# Side-chain requirements for a nanobody against a virulence factor domain-containing protein

Target, a virulence factor domain-containing protein from Actinomycetota (possibly a single domain of it): MSRRRTAELVVIWWRDIPAQVNAQLGRERHQIVLPERFQRAIDRAKRKAGITTAAADVAQWRRRSRPLTGDPAEAAAGEARRLEELYDRSRLARIAANGGHDPAGAESPHDTAPAASSPTPPSPEEIP

Starting nanobody (VHH): EVQLVESGGGLVQAGGSLRLSCVASGISSFFDYAAWYRQPPGNERDWVATIVLGKKKYADSVKGRFTVSRDNAKNTLYLQMNSLEPEDTATYYCWDLVLEIWGQGTLVTVSS

Predicted complex (target, then binder):
């Protein structure tokens, strides 16, 4: 099923740990993978959470997005910088020790159609 | 318009092999998080395989028989399916987490 493109700034998370920023407008996609310390925190979080199956692991990946404003490349770079500042080493260590959950970030994403589950495809708002 | 288009499905005998392809059109870069799902006739869609940030994961039912891979130059995700069994009969879909879209699917039928 295809979807109409929207101008979005999208961050990919493993639970409450961010991994990648994407900005999409039209055919453009600007991707910034966050520094390796974020991947190490995710790996630690998996161990602390006792996630031992591939299905359980892949089910934790989440998408969080908001409307894109301004230039996509600049928006992506700005969000990456914001996340790097917000998630310093001590905060990442606490989140990882807590199995990837960040009480300070209190909006837990709903467990949504992660790749490990058999989700119903998201309905595009049905276009008759 | 951004679309994912699967291809490579067909009828194959048990023990055979197929390679599925998923091409992203209408976008300039390749998937960083992409997955294959399948929907057997009359059943719900099941997870098959995922590449996320270079790491590959597989459902237990296909581990050792299926390989997910990608070709950045072709903006294409692949699923190599070996040692096919009748239970692998399904419509196979690709999924991109960032785009949050599904492909239209490609039917694989494995006959005994």
């Amino acid at each position: 099923m295809s979807r109409r493109r929207t101008a979005e700034l999208v961050v990919i998370w493993w639970r409450d740990i961010p991994a990648q920023v994407n900005a999409q407008l039209g055919r453009e996609r600007h991707q910034i993978v966050l520094p390796e310390r974020f991947q190490r925190a995710i790996d630690r979080a998996k161990r602390k959470a006792g996630i031992t199956t591939a299905a359980a692991d892949v089910a934790q990946w989440r998408r969080r997005s908001r409307p894109l404003t301004g230039d996509p490349a600049e928006a992506a770079a700005g969000e990456a910088r914001r996340l790097e500042e917000l998630y310093d080493r001590s905060r990442l260590a606490r989140i990882a020790a807590n199995g990837g959950h960040d009480p300070a970030g209190a909006e837990s994403p709903h467990d949504t159609a992660p790749a490990a589950s058999s989700p119903t495809p998201p309905s595009p708002e049905e276009i008759p | 318009e951004v679309q994912l288009v699967e291809s490579g499905g067909g009828l194959v005998q048990a023990g055979g092999s197929l390679r599925l392809s998923c091409v992203a059109s209408g976008i300039s870069s390749f998937f960083d998080y992409a997955a294959w799902y399948r929907q057997p006739p009359g059943n719900e869609r099941d997870w098959v395989a995922t590449i996320v940030l270079g790491k590959k994961k597989y459902a237990d039912s296909v581990k050792g028989r299926f390989t997910v891979s990608r070709d950045n130059a072709k903006n294409t995700l692949y699923l190599q399916m070996n040692s096919l069994e009748p239970e692998d009969t399904a419509t196979y879909y690709c999924w991109d987490l960032v785009l949050e879209i599904w492909g239209q699917g490609t039917l694989v039928t494995v006959s005994s």

The site spans target strands bearing I12, Q20, W61 and R63, helices bearing D43 and A54 to V58, and a proline-rich tail. The nanobody meets it with its loops CDR1, CDR2 and CDR3 and with part of its framework. Numbering is sequential along each chain and follows no antibody scheme.

Each step makes replacements in the parent sequence, the best design so far, and is judged against it. All structures and changes in binding are computed predictions, unconfirmed by experiment.

## The loops facing the target strands

Step 1, Y33L+L53I, lowers predicted affinity. Both new side chains, in CDR1 and CDR2 respectively, keep contact with target W61 and reach I12, and binder I53 also meets target V33. The binder shifts position, however, and the added contacts do not explain the decline.

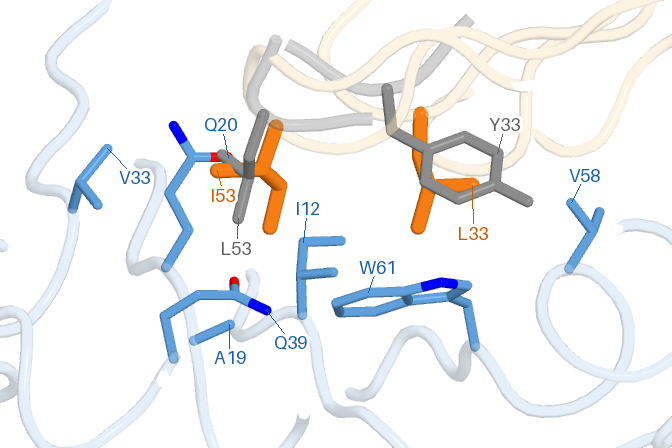
Y33L+L53I near target I12, Q20, V33 and W61, with old side chains gray, new ones orange and target residues blue. Here and below, any dashes link polar atoms that lie close in one sampled model; the text counts only contacts that most of the models share.

In step 2, F31Y+L53F is predicted to be tolerated, without gain, and is not kept. Binder F31 only grazes target R29, whereas tyrosine lies against N22 and R29 and hydrogen bonds to Q24. Binder F53 adds target A19 and V33, while framework W102 leaves target P122. A more extensive interface need not be a stronger one.

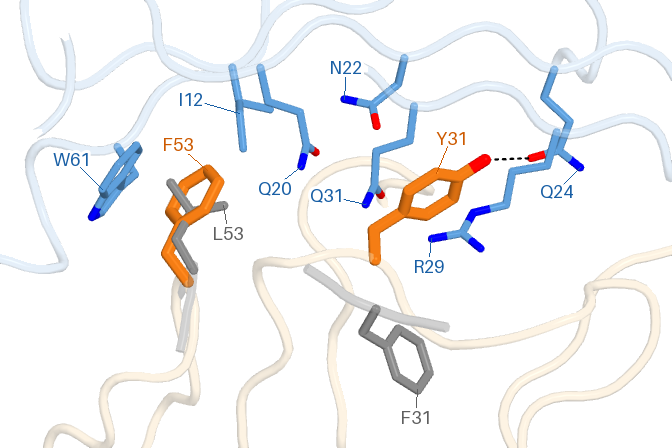
F31Y+L53F among target Q20, N22, Q24, R29 and W61.

With I27L+V98P in step 3, the modelled interaction gets weaker. CDR1 position 27 loses target Q24, and the CDR3 proline gives up target V10 while gaining a backbone hydrogen bond to Q24. Binder L53 also leaves target W61. Either replacement could be responsible.

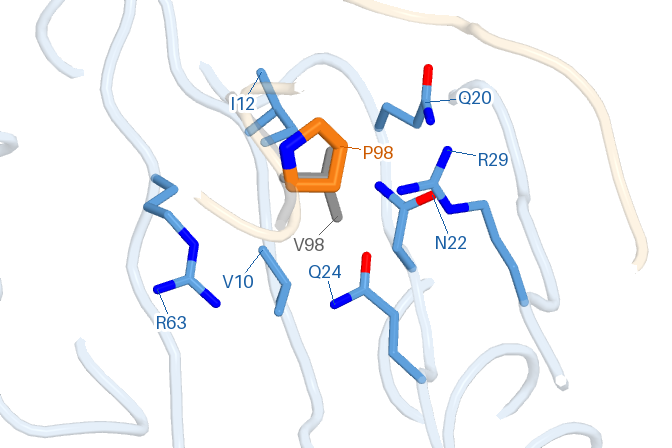
V98P beside target V10, I12, N22, Q24 and R63.

Step 4 introduces G26T+F30L into CDR1, and the modelled interface deteriorates sharply. Binder L30 settles against target R29, but T26 makes little contact, and the binder moves, separating its R45 from target P121 and its L53 from target W61. Threonine may restrict a backbone shape that glycine allows, although its effect is not isolated.

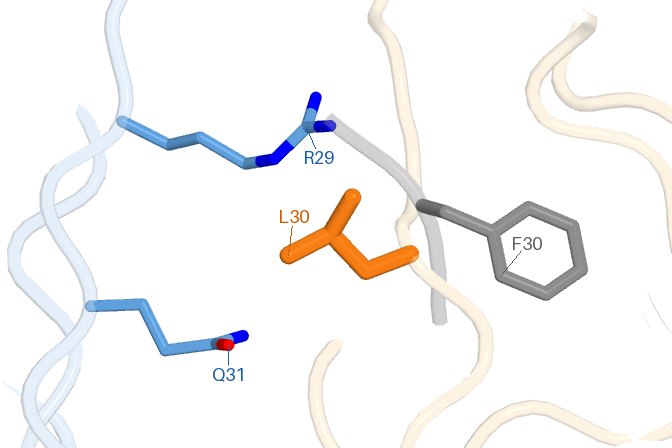
F30L next to target R29 and Q31.

Y33F+L97P, in step 5, is predicted to be severely damaging. In the parent sequence, Y33 rests on target W61, while CDR3 residue L97 contacts target I12, W61 and R63 and hydrogen bonds to R63 through its backbone. The variant cannot be placed reliably, so distortion of CDR3 by the rigid proline is only a possibility.

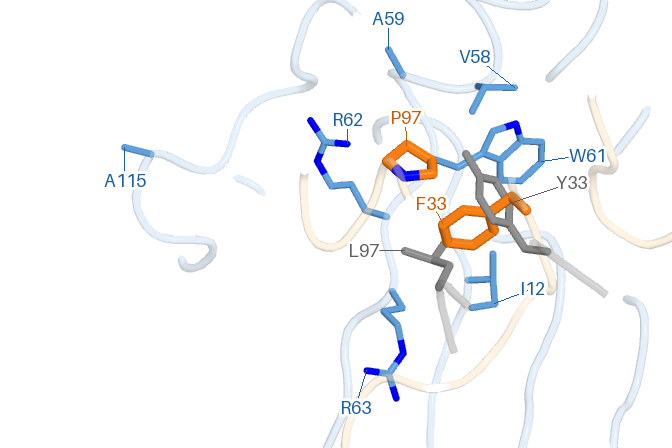
Y33F+L97P in the region of target I12, W61 and R63.

Predicted affinity is also much lower after Y33Q+I101G in step 6. The replacements remove an aromatic ring from target W61 and a CDR3 hydrophobic side chain from target R3. No dependable binding geometry emerges to show which loss matters more.

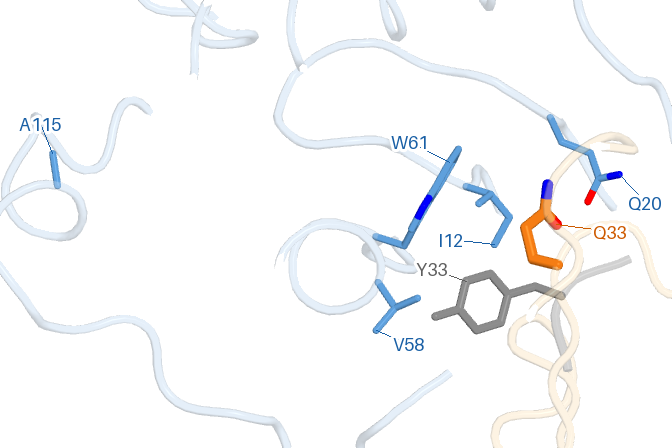
Y33Q with target I12, Q20, V58 and W61.

Step 7 makes D32N alone, and the modelled interaction weakens. The neutral amide still touches target Q20 but does not form the hydrogen bond that aspartate makes. Binder Y33 gains target I12 and Q20, while binder L53 and V98 lose target W61 and V10, respectively. In this setting, the missing bond plausibly contributes to the decline.

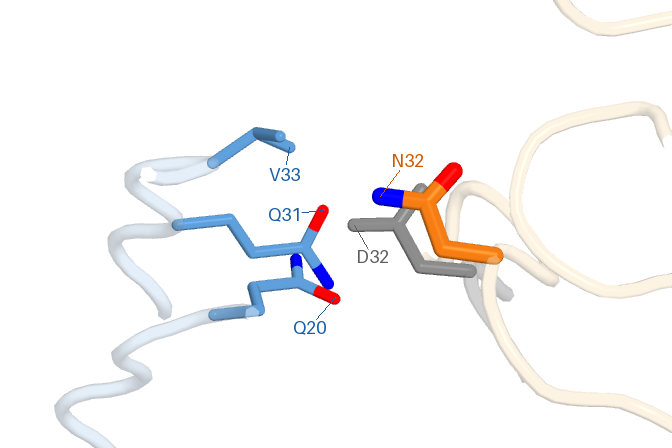
D32N near target Q20, Q31 and V33.

In step 8, I27E+V52W gives far lower predicted affinity. Binder I27 ordinarily lies against target Q24 and R29, and binder V52 against target W61. A new charge at the first site or excess bulk at the second might be disruptive, but the modelled complex is too uncertain to tell.

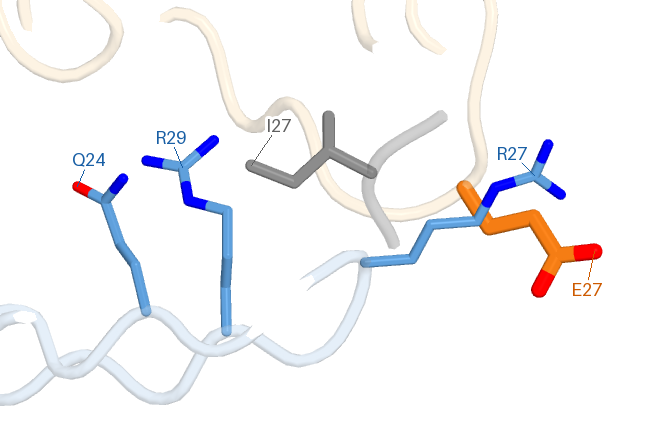
I27E with target Q24, R27 and R29.

With S29Y+Y33F in step 9, the modelled interface improves, and both replacements enter the parent sequence. Position 29 moves its contact from target R29 to Q31, which also gains a hydrogen bond with the backbone of binder F30. F33, lacking the tyrosine hydroxyl, keeps target W61 and adds I12 and Q20, a largely nonpolar setting that should suit a phenyl ring. Neither replacement can be credited alone, but the result points to L97P as the likelier problem in step 5.

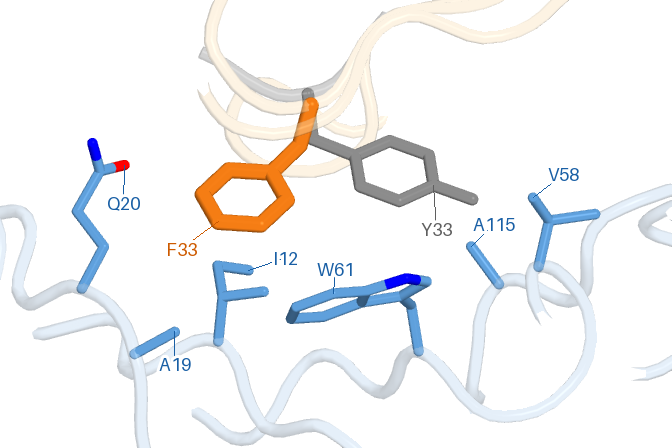
Y33F facing target I12, Q20 and W61.

Step 10, Y29L+V98T, makes the modelled interaction much weaker. Leucine does not keep the tyrosine's contact with target Q31, and the adjacent backbone hydrogen bond disappears. Threonine, similar to valine in shape but polar, retains target N22 and R63 while losing the hydrophobic I12. Both CDR1 and CDR3 therefore lose contacts.

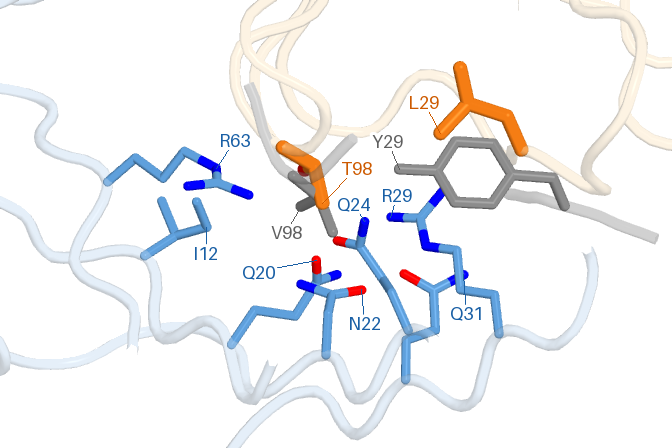
Y29L+V98T among target I12, N22, R29, Q31 and R63.

Predicted affinity is essentially unchanged by K57I+L97W in step 11, so the parent sequence stands. In CDR2, I57 trades a salt bridge with target D57 for nonpolar contact with A55 and V58. Binder W97 keeps the leucine's contacts and extends to the target tail, hydrogen bonding to S117 and the S118 backbone. The binder shifts, and the loss of CDR1 contacts with target Q31 and Q20 may offset these gains.

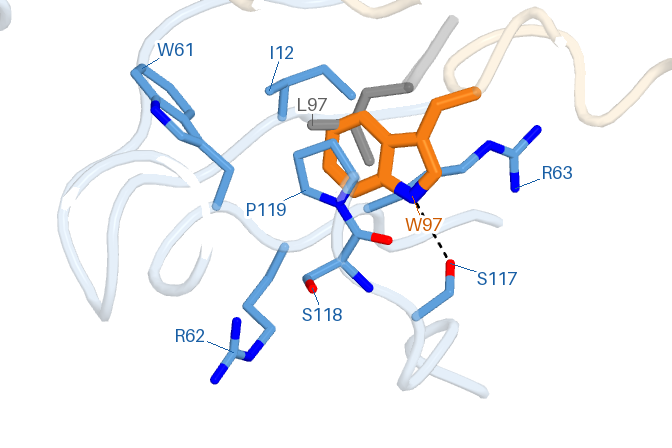
L97W with target I12, W61, R63, S117 and S118.

In step 12, F30L+F33L is predicted to be highly damaging. Position 30 keeps its backbone hydrogen bond to target Q31, but binder L33 touches only target I12, losing Q20 and W61. Binder L97 also parts from W61, which suggests that the missing ring at position 33 is the main cost.

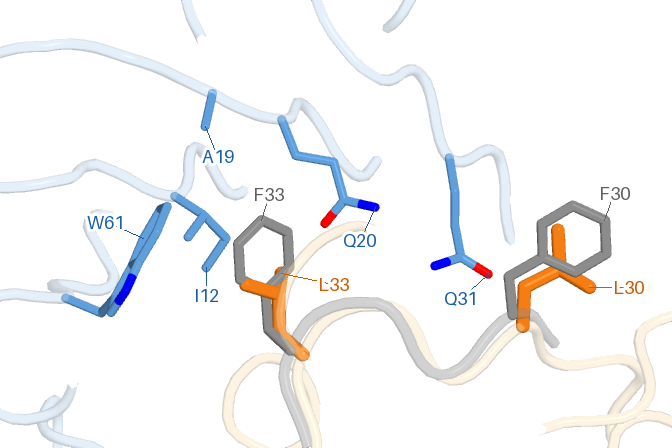
F30L+F33L near target I12, Q20, Q31 and W61.

Step 13 changes that position alone, with F33M, and predicted affinity is again far lower. Methionine likewise retains only target I12, and CDR1 contacts with target Q31 are lost. Hydrophobicity thus appears insufficient at position 33, where a flat, rigid ring probably spans the surface from target I12 to W61 better than a flexible chain.

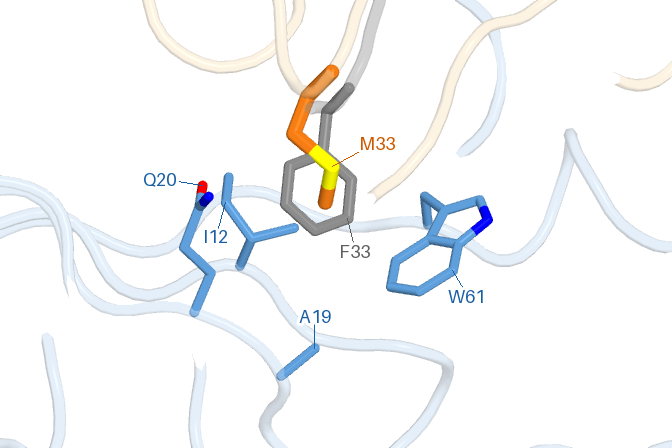
F33M opposite target I12, A19, Q20 and W61.

## The helical face and the glutamines beside CDR1

K57F, in step 14, is predicted to be advantageous and is carried forward. Lysine contacts target A54 and forms a salt bridge with target D57, whereas phenylalanine lies across A54, D57 and V58. Exposed salt bridges often contribute little because water competes for both charges, so covering this helical patch with a ring may be worth more.

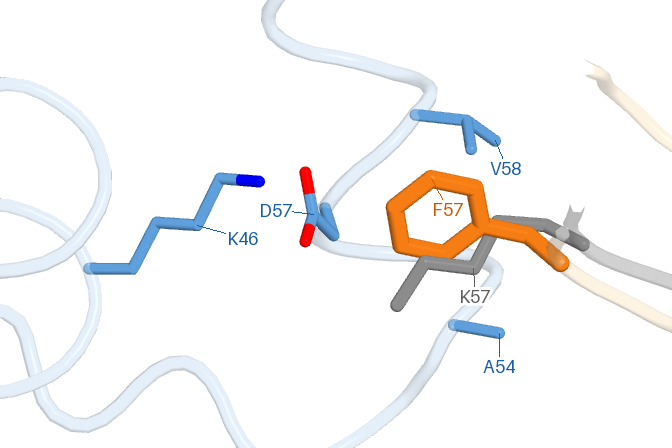
K57F beside target K46, A54, D57 and V58.

In step 15, F30N+D32N strengthens the modelled interaction, and the pair joins the parent sequence. Binder F30 by now only brushes target Q31, and N30 restores the backbone hydrogen bond. N32 both hydrogen bonds to target Q20 and rests against it. D32N lacks that bond in step 7, so its effect seems to depend on the surrounding sequence, although F30N could also account for the gain.

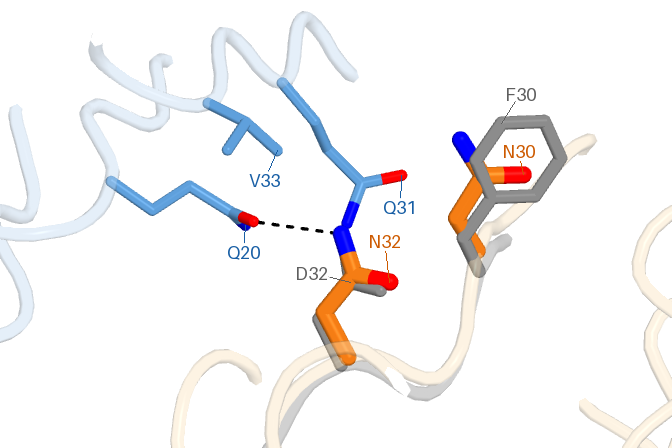
F30N+D32N alongside target Q20, Q31 and V33.

## The surface around target V58, W61 and R63

The modelled interface deteriorates markedly with T50V+V98L in step 16. CDR2 position 50 stays on target V58, but framework W47 loses it. Binder L98 keeps the valine's contacts and adds target V10, and new hydrogen bonds form with the target tail. These contacts do not readily explain so large a decline.

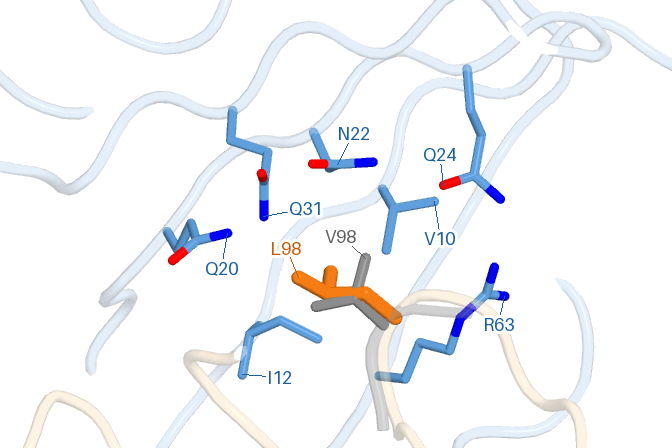
V98L near target V10, I12, N22 and R63.

Step 17, V52I+L53Y, results in lower predicted affinity. Binder I52 still meets target W61, while Y53 keeps target V33 and exchanges contact with Q39 for a hydrogen bond to Q20. Binder K55 now lies close to target K46, and repulsion between these positive charges may contribute.

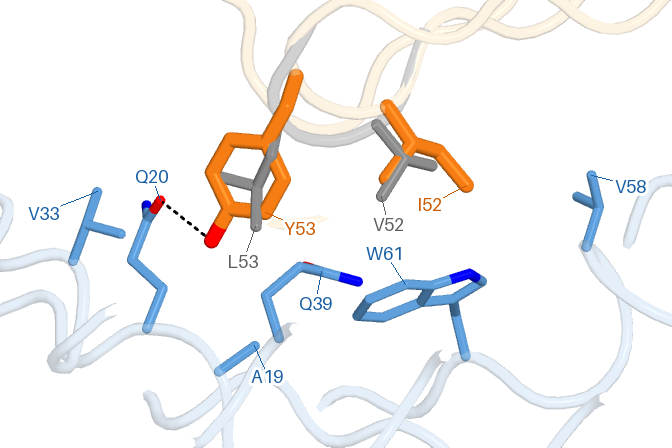
V52I+L53Y among target Q20, V33, Q39 and W61.

In step 18, F57L+E100D is predicted to be tolerated but offers no advantage and is not adopted. Leucine still covers target A54 and V58, consistent with nonpolar coverage being what matters there. In CDR3, the shorter aspartate touches target R63 without forming the glutamate's salt bridge.

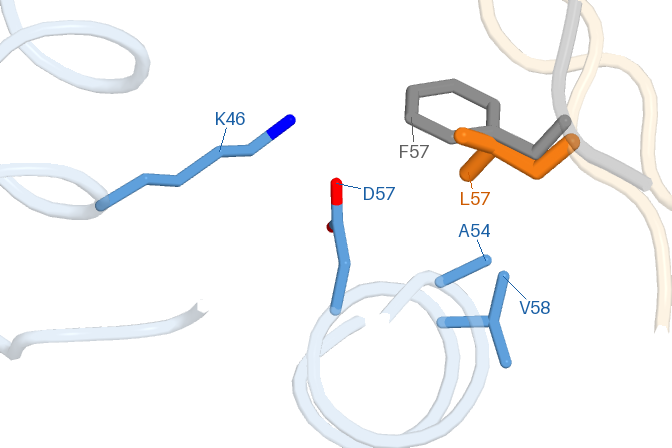
F57L against target A54, D57 and V58.

N30D+E100D, in step 19, leaves predicted affinity about level, and the parent sequence is retained. Binder D30 preserves the backbone hydrogen bond to target Q31. The salt bridge to target R63 is again lost without evident cost, suggesting that it contributes little.

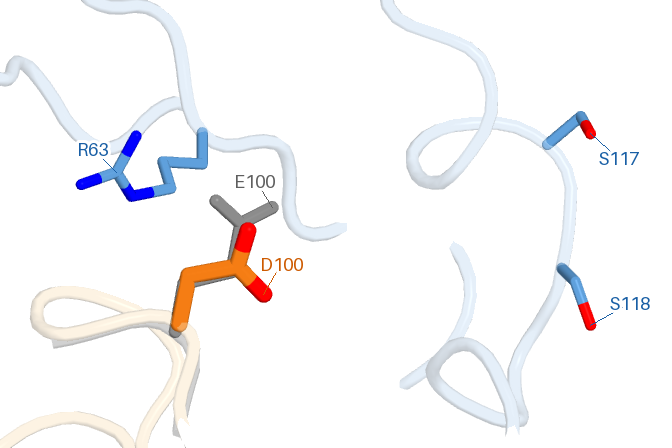
E100D with target R63, S117 and S118.

## The interface as a whole

The best design is that of step 15. It carries S29Y+F30N+D32N+Y33F+K57F, and its predicted affinity is far higher than that of the starting nanobody.

Final sequence: EVQLVESGGGLVQAGGSLRLSCVASGISYNFNFAAWYRQPPGNERDWVATIVLGKKFYADSVKGRFTVSRDNAKNTLYLQMNSLEPEDTATYYCWDLVLEIWGQGTLVTVSS

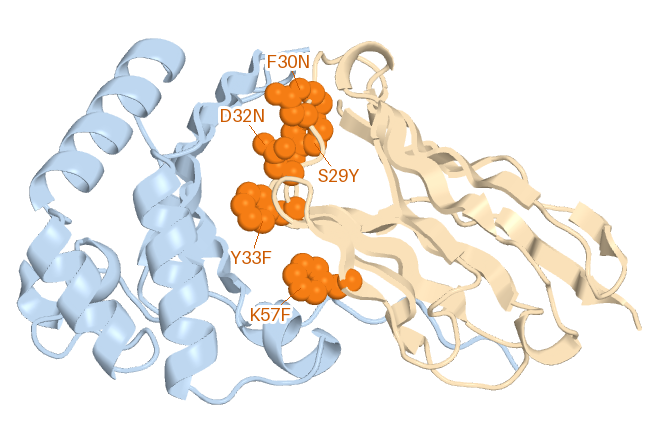
The final complex, with the target pale blue, the binder pale orange and the side chains of S29Y+F30N+D32N+Y33F+K57F as orange spheres.

The predictions favor a hydrophobic center in which binder F33, V52, L97 and V98 cover target I12 and W61, with an aromatic ring at position 33 as the clearest preference. On the helical face, they favor a nonpolar residue at binder position 57, phenylalanine or apparently leucine, joining framework W47 over target A54 and V58. In CDR1, the favored arrangement places Y29 against target Q31, with hydrogen bonds from the backbone at position 30 to Q31 and from position 32 to target Q20. The salt bridge from binder K55 to target D43 persists but is untested, whereas that from binder E100 appears dispensable.

The predictions disfavor non-aromatic residues at binder position 33. With less certainty, because the replacements come in pairs, they also argue against proline at position 97, any of the tested departures from valine at position 98, and larger side chains at position 52.